# An antibody Fv against a Streptomyces flavin reductase

The starting design is an antibody Fv that rests on a Streptomyces flavin reductase mainly through CDR-H3 and CDR-L1. All structures and binding effects described here are computed, not measured.

Target sequence: MAGIVTAGQHGQHGPQAGARSGRADESSFRRAMGTFGTGVAVVTTTGPGGPYATTVNSLTSVSLEPPLLLVCLKKGARTAAAVSAAGAFTVSVLSAGQAGTAARLAASGRPSGERALEGIPHRPGWHGIPVLSGSLSHFGCRVERELPGGDHTIFLGRVHELGTAPDDEPLLYYRGQFARLG

Starting design: VH: QVQLVQSGAEVKKPGASVKVSCRASGYDLANFGISWVRQAPGQGLEWMGWINMLDSFTDYSQKLQGRVTMTTDTSTNTVYMELRTLQSDDTAVYYCARWAIFELMGSDNYDMDVWGQGTTVTVSS VL: DVVMTQSPLSLPVTLGQPASISCRSSQSLLDDDGDIVVNWFQQGPGQSPRRLIYKASNRASGVPDRFSGSGSGTDFTLKISRVEAEDVGVYYCMQLVELPYTFGGGTKVEIK

Backbone model:
């Protein structure tokens, strides 16, 4: 990976770093990736002990025919293991009003199992996998492939069901912060 | 500079309530949460709970459930922690700390990275 | 509740020498995302705590490189490669995996 802002100065020098090259350590990588504004989504699946859910911004479309998307989930994460075991997952694309839900389902120490979605409005979707209510759109997916991606697993999903909701503003993520369309 | 500035020391009687403020400066509180930690004299640290500014969601330590309430005033970039039905073992220094324990690609880790100066609350009969 | 047990409780050290502080949890601190969520804090005399290490081994911004964290499973260590006078104070580990979040009992570092 090339063209990454240097992290070696730890903010002690040059408050406006500019486009300076440096090592791709974790902090520099996160900072550079943060300039790429994204939507925010929640991946859900089912498994023993109840639903699994986690917030991602790693959603991308892959193909129109067949209809494919992908998401990236951390290796060792329970949701990643559950998606792999179920062979299916749902993606709920979040609206601007769902920032709190996004933060909660991204947080360490969040409830798991039967309590994972407690207090979060949802309904059963494709193959009974939860769809978050209030989302802009959702995709019911079968796992087409799992690909290694370093410390993540790339889940290629074949879309078998989708839906969109009435027009609403998206939840965005930019430079490590939630944002709205301005 | 990122700072959390807390209200001053308080002396209370058993059965009373205390409300401690924590004002954030140098960043927008609306994109973060605040955790509260207390430290009794000569003792270690005890986590009390946190408030998420994005949806006003709170988690409180079960030990304090029913006695603690955390609220915000976004116009002043301030969080409040109220502890009711005070007892002598509530005597402590109360700290607020920045809280954001979520990570997406492109975020830094903010979990308790900034602490307030502490507020001494003394409960004596 | 997850119990965090620190040892030693008191650690007298000589300036310039290494120091090591142990923290043991009553259960695994691996969270649902596969991260080990143990943080380390230092509280100098009369001061608020400050964060040294997050997620077991990541040094916080502005923390000198003489501090390092390591560990897995239930056993975690904070090391200071060369103790300096400013390193005195009480060191705490903290788990952020299961509510209520809990701290270790603390390790007081003093200069001999």
């Amino acid at each position: 990976m090339a063209g990454i802002v240097t992290a070696g100065q730890h903010g002690q020098h040059g408050p406006q770093a500019g486009a300076r090259s440096g090592r791709a350590d974790e902090s520099s990588f996160r900072r550079a990736m943060g300039t790429f504004g994204t939507g925010v989504a929640v991946v859900t699946t089912t498994g023993p002990g109840g639903p699994y859910a986690t917030t991602v911004n790693s959603l991308t479309s892959v193909s129109l025919e067949p209809p494919l998307l992908l998401v990236c989930l951390k290796k060792g994460a329970r949701t990643a293991a559950a998606v792999s075991a179920a062979g299916a997952f749902t993606v709920s694309v979040l609206s601007a009003g769902q920032a709190g839900t996004a933060a909660r389902l991204a947080a360490s120490g969040r409830p798991s199992g039967e309590r994972a979605l407690e207090g979060i409005p949802h309904r059963p979707g494709w193959h009974g996998i939860p769809v978050l209510s209030g989302s802009l759109s959702h995709f019911g997916c079968r796992v087409e492939r799992e690909l290694p991606g370093g410390d993540h697993t790339i889940f290629l999903g074949r879309v078998h069901e989708l839906g969109t909701a009435p027009d609403d503003e998206p939840l965005l993520y930019y430079r490590g912060q939630f944002a709205r369309l301005g | 500079q990122v700072q959390l500035v807390q209200s001053g020391a308080e002396v209370k009687k058993p059965g009373a309530s205390v409300k401690v403020s924590c004002r954030a400066s140098g960043y927008d509180l609306a994109n973060f949460g605040i955790s509260w930690v207390r430290q009794a004299p000569g003792q270690g640290l005890e986590w009390m709970g946190w408030i998420n500014m994005l949806d006003s969601f709170t988690d409180y330590s079960q030990k304090l459930q029913g006695r603690v309430t955390m609220t915000t005033d976004t116009s002043t970039n301030t969080v409040y922690m109220e502890l009711r039905t005070l007892q002598s073992d509530d005597t402590a220094v109360y700290y607020c700390a920045r809280w954001a324990i979520f990570e997406l690609m492109g975020s830094d880790n903010y979990d308790m990275d900034v602490w307030g100066q502490g507020t001494t609350v003394t409960v004596s009969s | 509740d997850v119990v965090m047990t620190q040892s030693p409780l008191s650690l007298p050290v000589t300036l310039g020498q290494p120091a090591s502080i142990s923290c043991r949890s009553s259960q695994s601190l691996l969270d649902d995302d596969g991260d080990i969520v143990v943080n380390w804090f230092q509280q100098g005399p009369g001061q608020s705590p400050r964060r040294l290490i997050y997620k077991a081994s990541n040094r916080a911004s502005g923390v000198p490189d003489r501090f390092s964290g390591s560990g897995s499973g239930t056993d975690f260590t904070l090391k200071i490669s060369r103790v300096e006078a400013e390193d005195v104070g009480v060191y705490y580990c903290m788990q952020l995996v299961e509510l209520p979040y809990t701290f270790g009992g603390g390790t007081k570092v003093e200069i001999k």

Numbering runs sequentially along each chain. Antibody residues are labelled heavy or light, and unlabelled residues belong to the target.

In CDR-H3, heavy Leu104 lies against Thr55, Val56, Asn57 and Tyr173, while heavy Glu103 forms a salt bridge with Arg30. In CDR-L1, light Asp32, Asp33 and Asp35 pair with Arg78, Arg110 and Lys74, respectively. Each mutant is built from, and compared with, the best design so far, called the working design.

## 1. Heavy 31 and 54, light 61

The mutant heavy p.Asn31Ile + heavy p.Leu54Tyr + light p.Ser61Gln comes out behind in the prediction. Beforehand, heavy Asn31 touches Gln177, heavy Leu54 rests on Ala99 and Phe178, and light Ser61 has no stable partner. The mutant cannot be placed reliably on the target, so contacts offer no explanation. The starting design is kept.

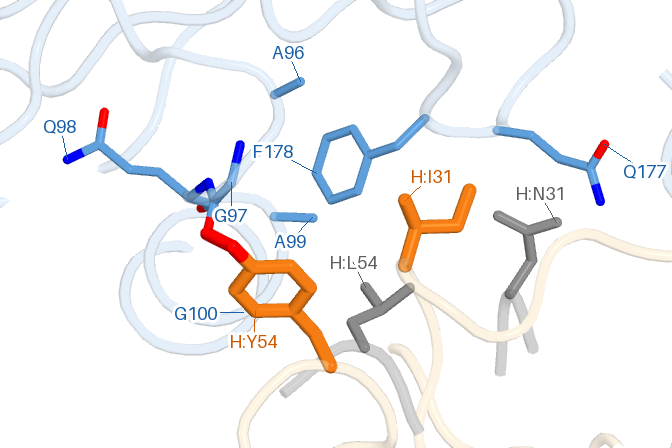
Heavy p.Leu54Tyr + heavy p.Asn31Ile near Ala99, Gln177 and Phe178, with old side chains in gray, new ones in orange and target residues in blue. Dashes in these pictures mark polar contacts in a single prediction; the discussion ignores those that don't recur across predictions.

## 2. Heavy 103 and 106

Heavy p.Glu103Asp + heavy p.Gly106Tyr is predicted to boost binding. The shorter acid keeps the Arg30 salt bridge and now also packs against that residue. Heavy Tyr106 trades the glycine's backbone hydrogen bond with Gly176 for contact with Arg30 and His152, both plausible partners for an aromatic ring.

The Fv shifts, bringing CDR-H2 onto Gly100 and heavy Asp59 to Arg115, while heavy Ile101 and Phe102 lose some alanine contacts. The gain cannot be assigned to either mutation alone, and both enter the working design.

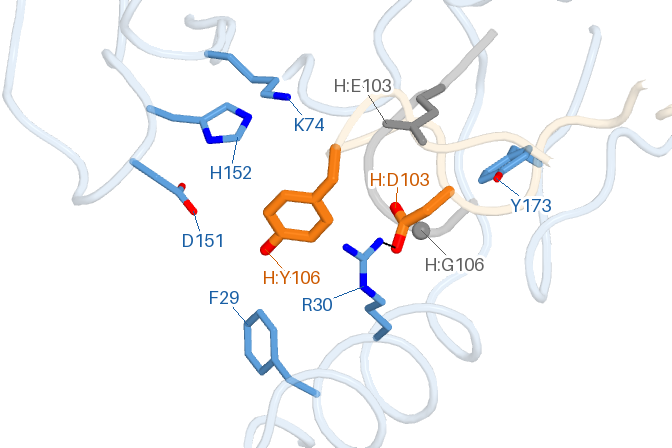
Heavy p.Gly106Tyr + heavy p.Glu103Asp near Arg30, His152 and Tyr173, with the old binder laid onto the new pose.

## 3. Heavy 108, light 32 and 99

For heavy p.Asp108Ser + light p.Asp32Tyr + light p.Leu99Gln, the predicted effect is negative. Heavy Ser108 escapes the like charge of Glu26 and hydrogen-bonds to Ala106 and Ser108, but gives up a salt bridge with Arg30. Light Tyr32 spreads over Arg78, Arg110 and Ser112 at the cost of the Arg78 salt bridge. Light Gln99 only grazes Pro111, on which the leucine rests, and the pose moves.

The lost charge pairs and nonpolar contact may together outweigh the new interactions. None of these mutations is retained.

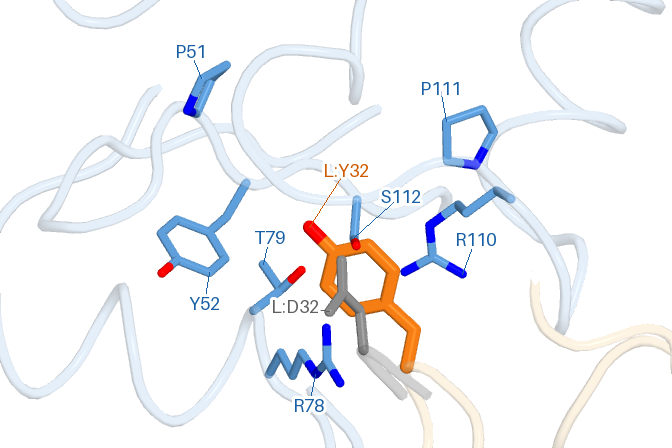
Light p.Asp32Tyr beside Arg78, Arg110 and Ser112.

## 4. Heavy 31 and 109, light 34

Heavy p.Asn31Arg + heavy p.Asn109Ser + light p.Gly34Arg is predicted to impair binding severely. In the working design, heavy Asn31 hydrogen-bonds to the Phe178 backbone, heavy Asn109 bonds to Ser108, and light Gly34 skims Gly76 and Ala77. No dependable pose emerges for the mutant. Arginines may sit poorly against a surface already rich in positive charge, but this remains conjecture, and the mutant is dropped.

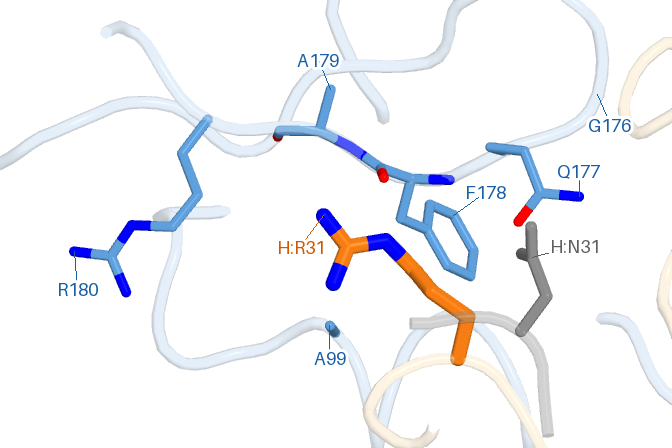
Heavy p.Asn31Arg near Gln177, Phe178 and Arg180.

## 5. Heavy 54 and 104, light 32

The combination heavy p.Leu54Met + heavy p.Leu104Ile + light p.Asp32Gln comes out ahead in the prediction. The flexible heavy Met54 keeps Ala99 and leaves Gly100 to reach Leu171 and Arg180. Heavy Ile104 retains the backbone hydrogen bond to Tyr173 and exchanges contact with Val40 for Val56 and Phe178. Light Gln32 loses the Arg78 salt bridge, yet lies against Arg78, Arg110 and Ser112 and hydrogen-bonds to the backbone of Arg110 and Pro111.

Heavy Asp59 also parts from Arg115. Broader packing and new hydrogen bonds appear to compensate for the lost charge pairs, and all three mutations are carried forward.

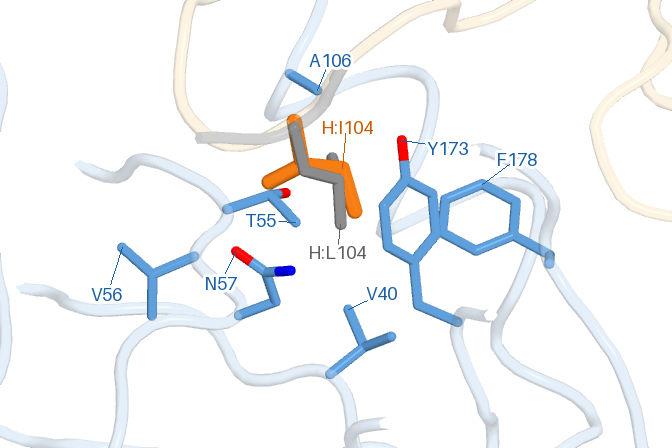
Heavy p.Leu104Ile among Val40, Thr55, Val56, Asn57, Tyr173 and Phe178.

## 6. Heavy 31 and 55

Heavy p.Asn31Ser + heavy p.Asp55Arg is predicted to diminish binding. Heavy position 31 makes only glancing contact before and after. Heavy Asp55, however, hydrogen-bonds to the backbone of Ala99 and Gly100, whereas the arginine finds no lasting partner. The pose shifts, and contacts with Gly100, Ala103 and Ser108 disappear.

A carboxylate suits the exposed backbone NH groups typical of the start of a helix, which makes its removal the likelier cause. The working design stands.

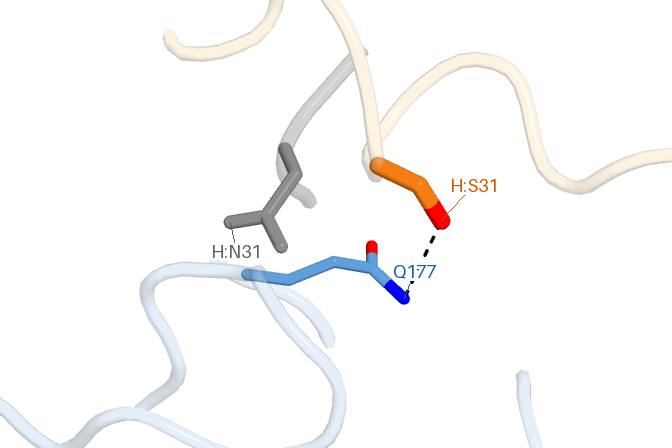
Heavy p.Asn31Ser near Gln177, with the old binder laid onto the new pose.

## 7. Heavy 30, light 99

With heavy p.Ala30Thr + light p.Leu99Tyr, the predicted effect is strongly positive. Heavy position 30 has no persistent target contact with either side chain. Light Tyr99 rests on Pro111, as the leucine does, and heavy Asp103 gains a backbone hydrogen bond to Tyr173.

Aromatic rings often stack well on proline, which may contribute, but these modest changes do not account for so large an effect. Both mutations join the working design.

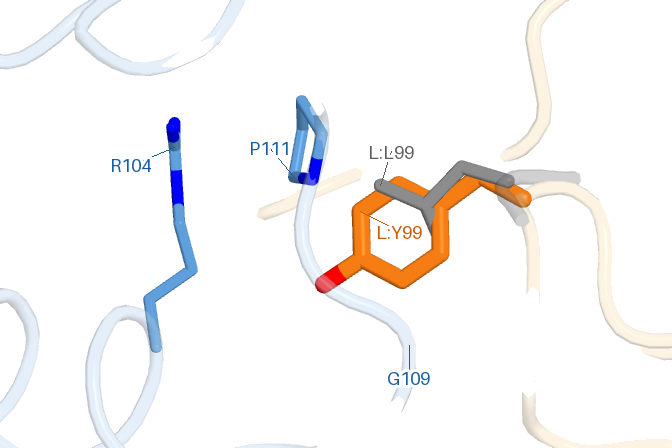
Light p.Leu99Tyr near Gly109 and Pro111.

## 8. Heavy 55, light 34 and 101

Heavy p.Asp55Thr + light p.Gly34Tyr + light p.Tyr101Glu falls far behind in the prediction. The mutations remove the carboxylate at the Ala99 and Gly100 backbone, add bulk near Gly76, and replace the ring that covers Gly109 with an acid. Any of these could be costly, and without a trustworthy pose they cannot be told apart. All are discarded.

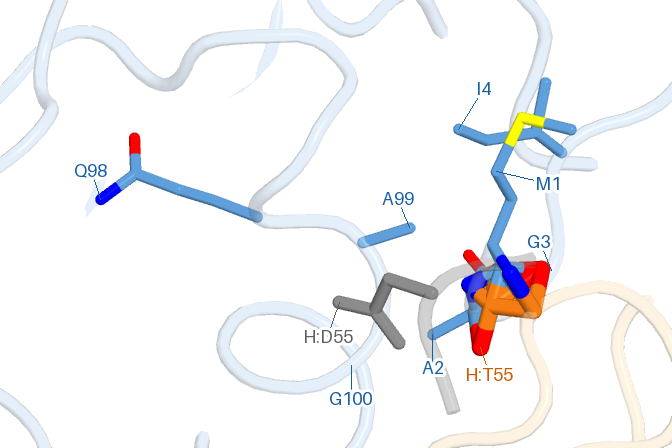
Heavy p.Asp55Thr near Gln98, Ala99 and Gly100.

## 9. Heavy 107, light 98

Heavy p.Ser107Asn + light p.Glu98Gln leaves predicted binding essentially unchanged. Heavy Asn107 turns a faint contact with Ala106 into a hydrogen bond to its backbone, and light position 98 still only brushes Gly109. New contacts also appear at Arg104 and Lys74. An added hydrogen bond may do little more than replace one to water, which would fit this result. The mutant is not adopted.

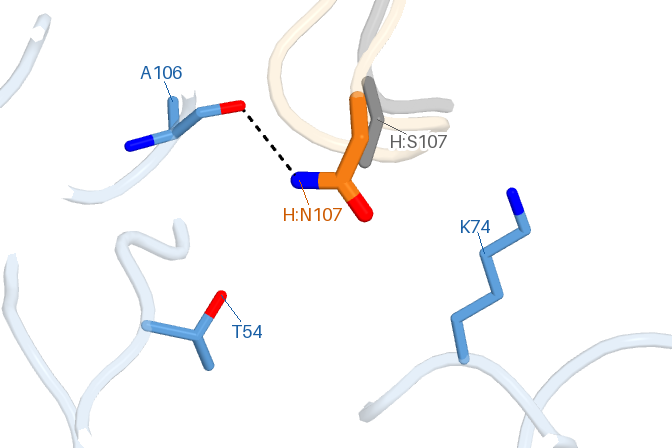
Heavy p.Ser107Asn near Thr54, Lys74 and Ala106.

## 10. Heavy 31 and 105, light 30

The predicted effect of heavy p.Asn31Gly + heavy p.Met105Leu + light p.Leu30Val is neutral. Heavy Leu105 reproduces the methionine's packing and backbone hydrogen bond with His152, and light position 30 remains at the fringe of Arg78. Heavy Gly31 loses the hydrogen bond to Gln177 and most contact with Phe178, while contacts form elsewhere with Ala103, Tyr173 and Ser108.

Either the asparagine is dispensable here or the gains offset its loss. The working design is unaltered.

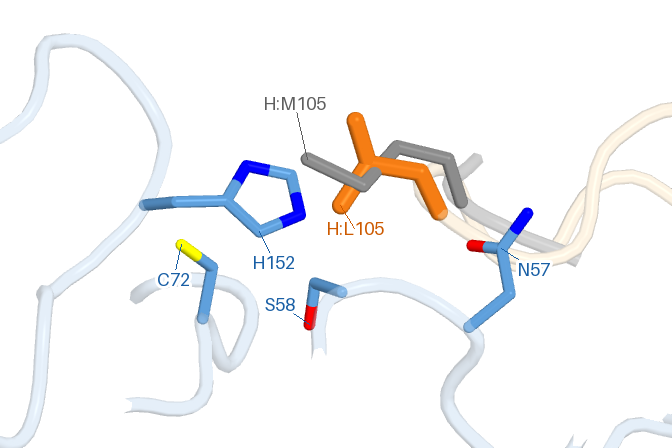
Heavy p.Met105Leu near Asn57, Cys72 and His152.

## 11. Heavy 102 and 108

Heavy p.Phe102Leu + heavy p.Asp108Glu comes out level in the prediction. Heavy position 102 bonds to Tyr173 through its backbone, which leucine can do equally well. Heavy Glu108 preserves the Arg30 salt bridge and adds packing there, but approaches the like-charged Glu26. Heavy Ile101 gains Phe178 as heavy Asp103 loses its bond to Tyr173. These changes seem to balance, and neither mutation is kept.

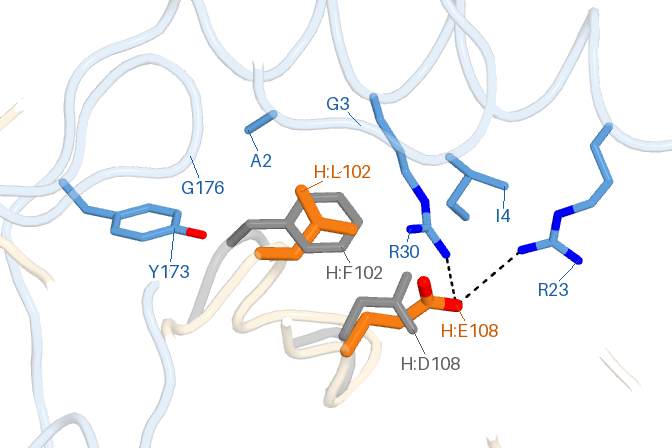
Heavy p.Phe102Leu + heavy p.Asp108Glu near Arg30, Tyr173 and Gly176.

## 12. Heavy 57, light 96

Heavy p.Phe57Leu + light p.Leu96Lys is predicted to diminish binding sharply. Heavy Phe57 lies against Gly100, Arg104 and Ile120, whereas the leucine merely grazes Arg104 and Gly119. Light Lys96 keeps the backbone hydrogen bond with Gly109 and adds contact with Ser108.

The Fv moves, and despite some new packing, heavy Trp50, Asn52 and Asp55 lose interactions with Arg104, Gly100 and Ala99, respectively. The phenyl ring may therefore steady much of CDR-H2, although the lysine could also contribute to the loss. The mutant is set aside.

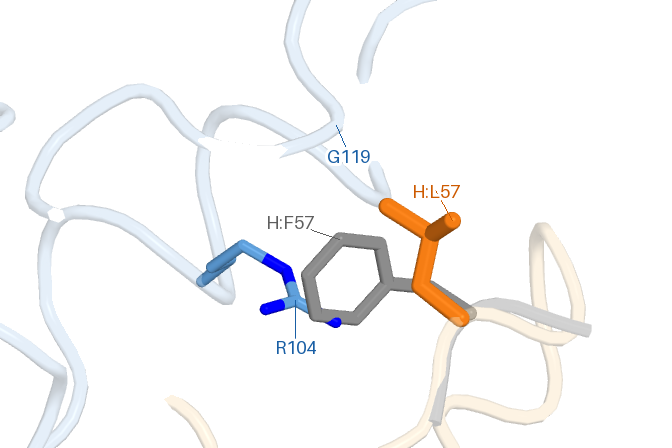
Heavy p.Phe57Leu near Arg104 and Gly119, with the old binder laid onto the new pose.

## 13. Heavy 55 and 59

For heavy p.Asp55Asn + heavy p.Asp59Asn, the predicted effect is strongly negative. In the working design, heavy Asp55 bonds to the Ala99 and Gly100 backbone, and heavy Asp59 forms a salt bridge with Arg104. The mutant's placement is too uncertain to show new contacts. Because asparagine keeps roughly the shape of aspartate, the result suggests that charge matters at one or both positions. Both aspartates stay.

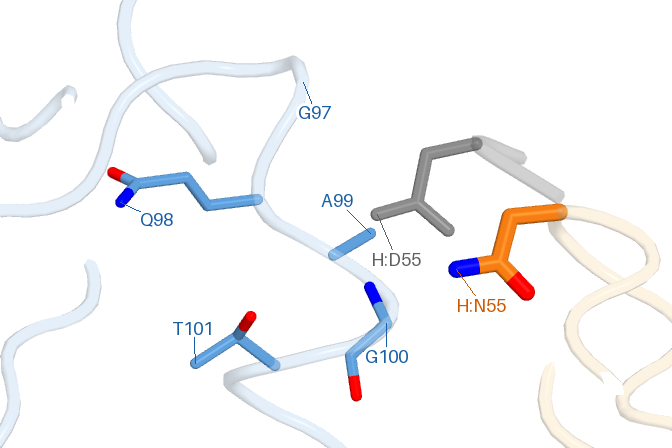
Heavy p.Asp55Asn near Gly97, Ala99 and Gly100.

## 14. Heavy 57 and 104

Heavy p.Phe57Leu + heavy p.Ile104Leu comes out far behind in the prediction. Restoring heavy Leu104 preserves all of the isoleucine's partners except Phe178. Heavy Leu57 again leaves Gly100 and Ile120 and scarcely reaches Arg104. The pose shifts, and although CDR-H3 picks up contacts, CDR-H2 suffers the same losses as in mutant 12.

This recurrence with a different accompanying mutation points to heavy p.Phe57Leu as the probable main cause. Neither change is retained.

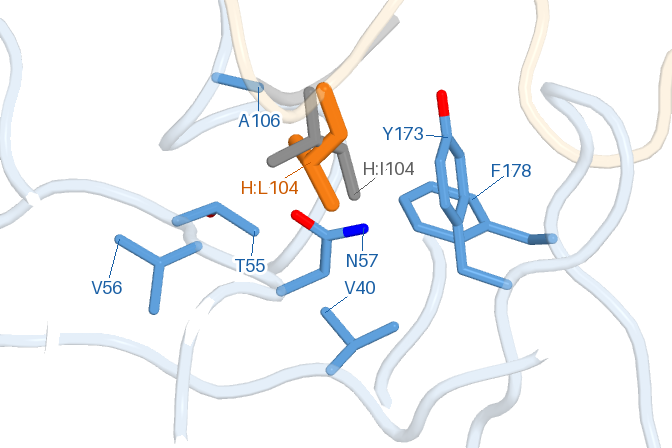
Heavy p.Ile104Leu among Val40, Thr55, Val56, Asn57, Tyr173 and Phe178.

## 15. Heavy 27 and 57

Heavy p.Tyr27Phe + heavy p.Phe57Tyr is predicted to impair binding greatly. Without its hydroxyl, heavy position 27 loses the hydrogen bond to Gln177. Heavy Tyr57 leaves Gly100 and Ile120 and keeps only slight contact with Arg104. Heavy Asp55 detaches from Ala99, and heavy Met105 no longer packs against His152, although CDR-H3 gains Phe29 and Phe178.

An aromatic ring alone may thus be insufficient at heavy position 57, perhaps because the site cannot accommodate a hydroxyl. The lost Gln177 bond could share the blame, and the mutant is dropped.

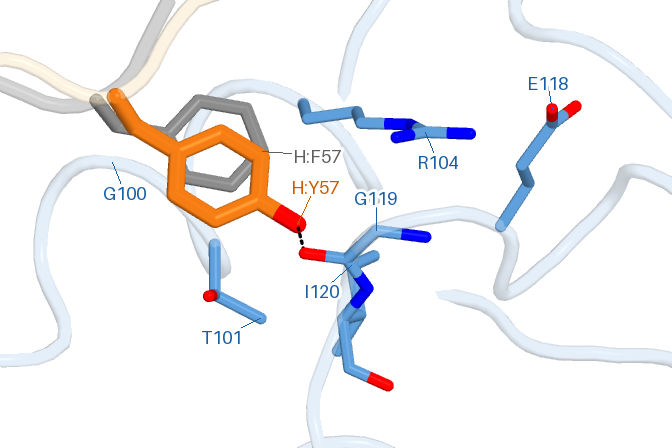
Heavy p.Phe57Tyr near Gly100, Arg104 and Ile120.

## The final design and what the target favors

The best design is mutant 7, which is predicted to bind far better than the start and has a confidently modelled interface. It carries heavy p.Ala30Thr + p.Leu54Met + p.Glu103Asp + p.Leu104Ile + p.Gly106Tyr and light p.Asp32Gln + p.Leu99Tyr.

Final design: VH: QVQLVQSGAEVKKPGASVKVSCRASGYDLTNFGISWVRQAPGQGLEWMGWINMMDSFTDYSQKLQGRVTMTTDTSTNTVYMELRTLQSDDTAVYYCARWAIFDIMYSDNYDMDVWGQGTTVTVSS VL: DVVMTQSPLSLPVTLGQPASISCRSSQSLLDQDGDIVVNWFQQGPGQSPRRLIYKASNRASGVPDRFSGSGSGTDFTLKISRVEAEDVGVYYCMQLVEYPYTFGGGTKVEIK

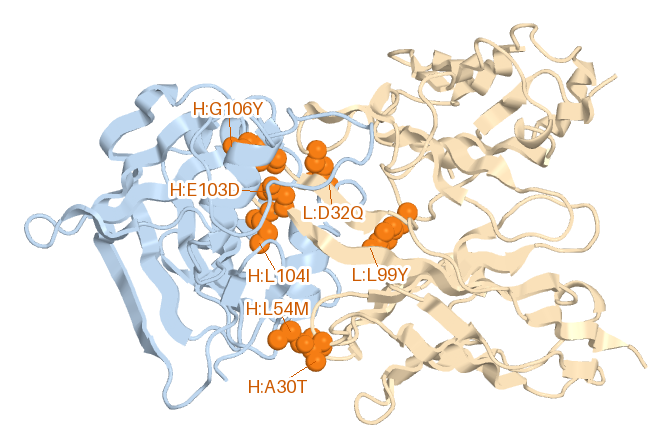
The final complex, with the target in pale blue, the binder in pale orange and side chains that differ from the start as orange spheres.

Since no mutation is tested alone, each preference is an inference. In CDR-H2, the predictions favor heavy Phe57 against Gly100, Arg104 and Ile120, heavy Asp55 at the Ala99 and Gly100 backbone, heavy Asp59 opposite Arg104, and a flexible nonpolar heavy Met54 reaching Leu171.

In CDR-H3, they favor a branched aliphatic residue at heavy 104 near Val56, Tyr173 and Phe178, acids at heavy 103 and 108 facing Arg30, and tyrosine at heavy 106 against Arg30 and His152. In the light chain, the preferred arrangement places glutamine at 32 by the Arg110 backbone and tyrosine at 99 on Pro111, with the untested Asp33 and Asp35 paired with Arg110 and Lys74.

Conservative changes at heavy 102, 105, 107 and 108 and light 30 and 98 appear tolerated. The predictions argue against replacing heavy Phe57, even with tyrosine, against removing the acids at heavy 55 and 59, and, more tentatively, against adding arginine or lysine opposite this positively charged surface.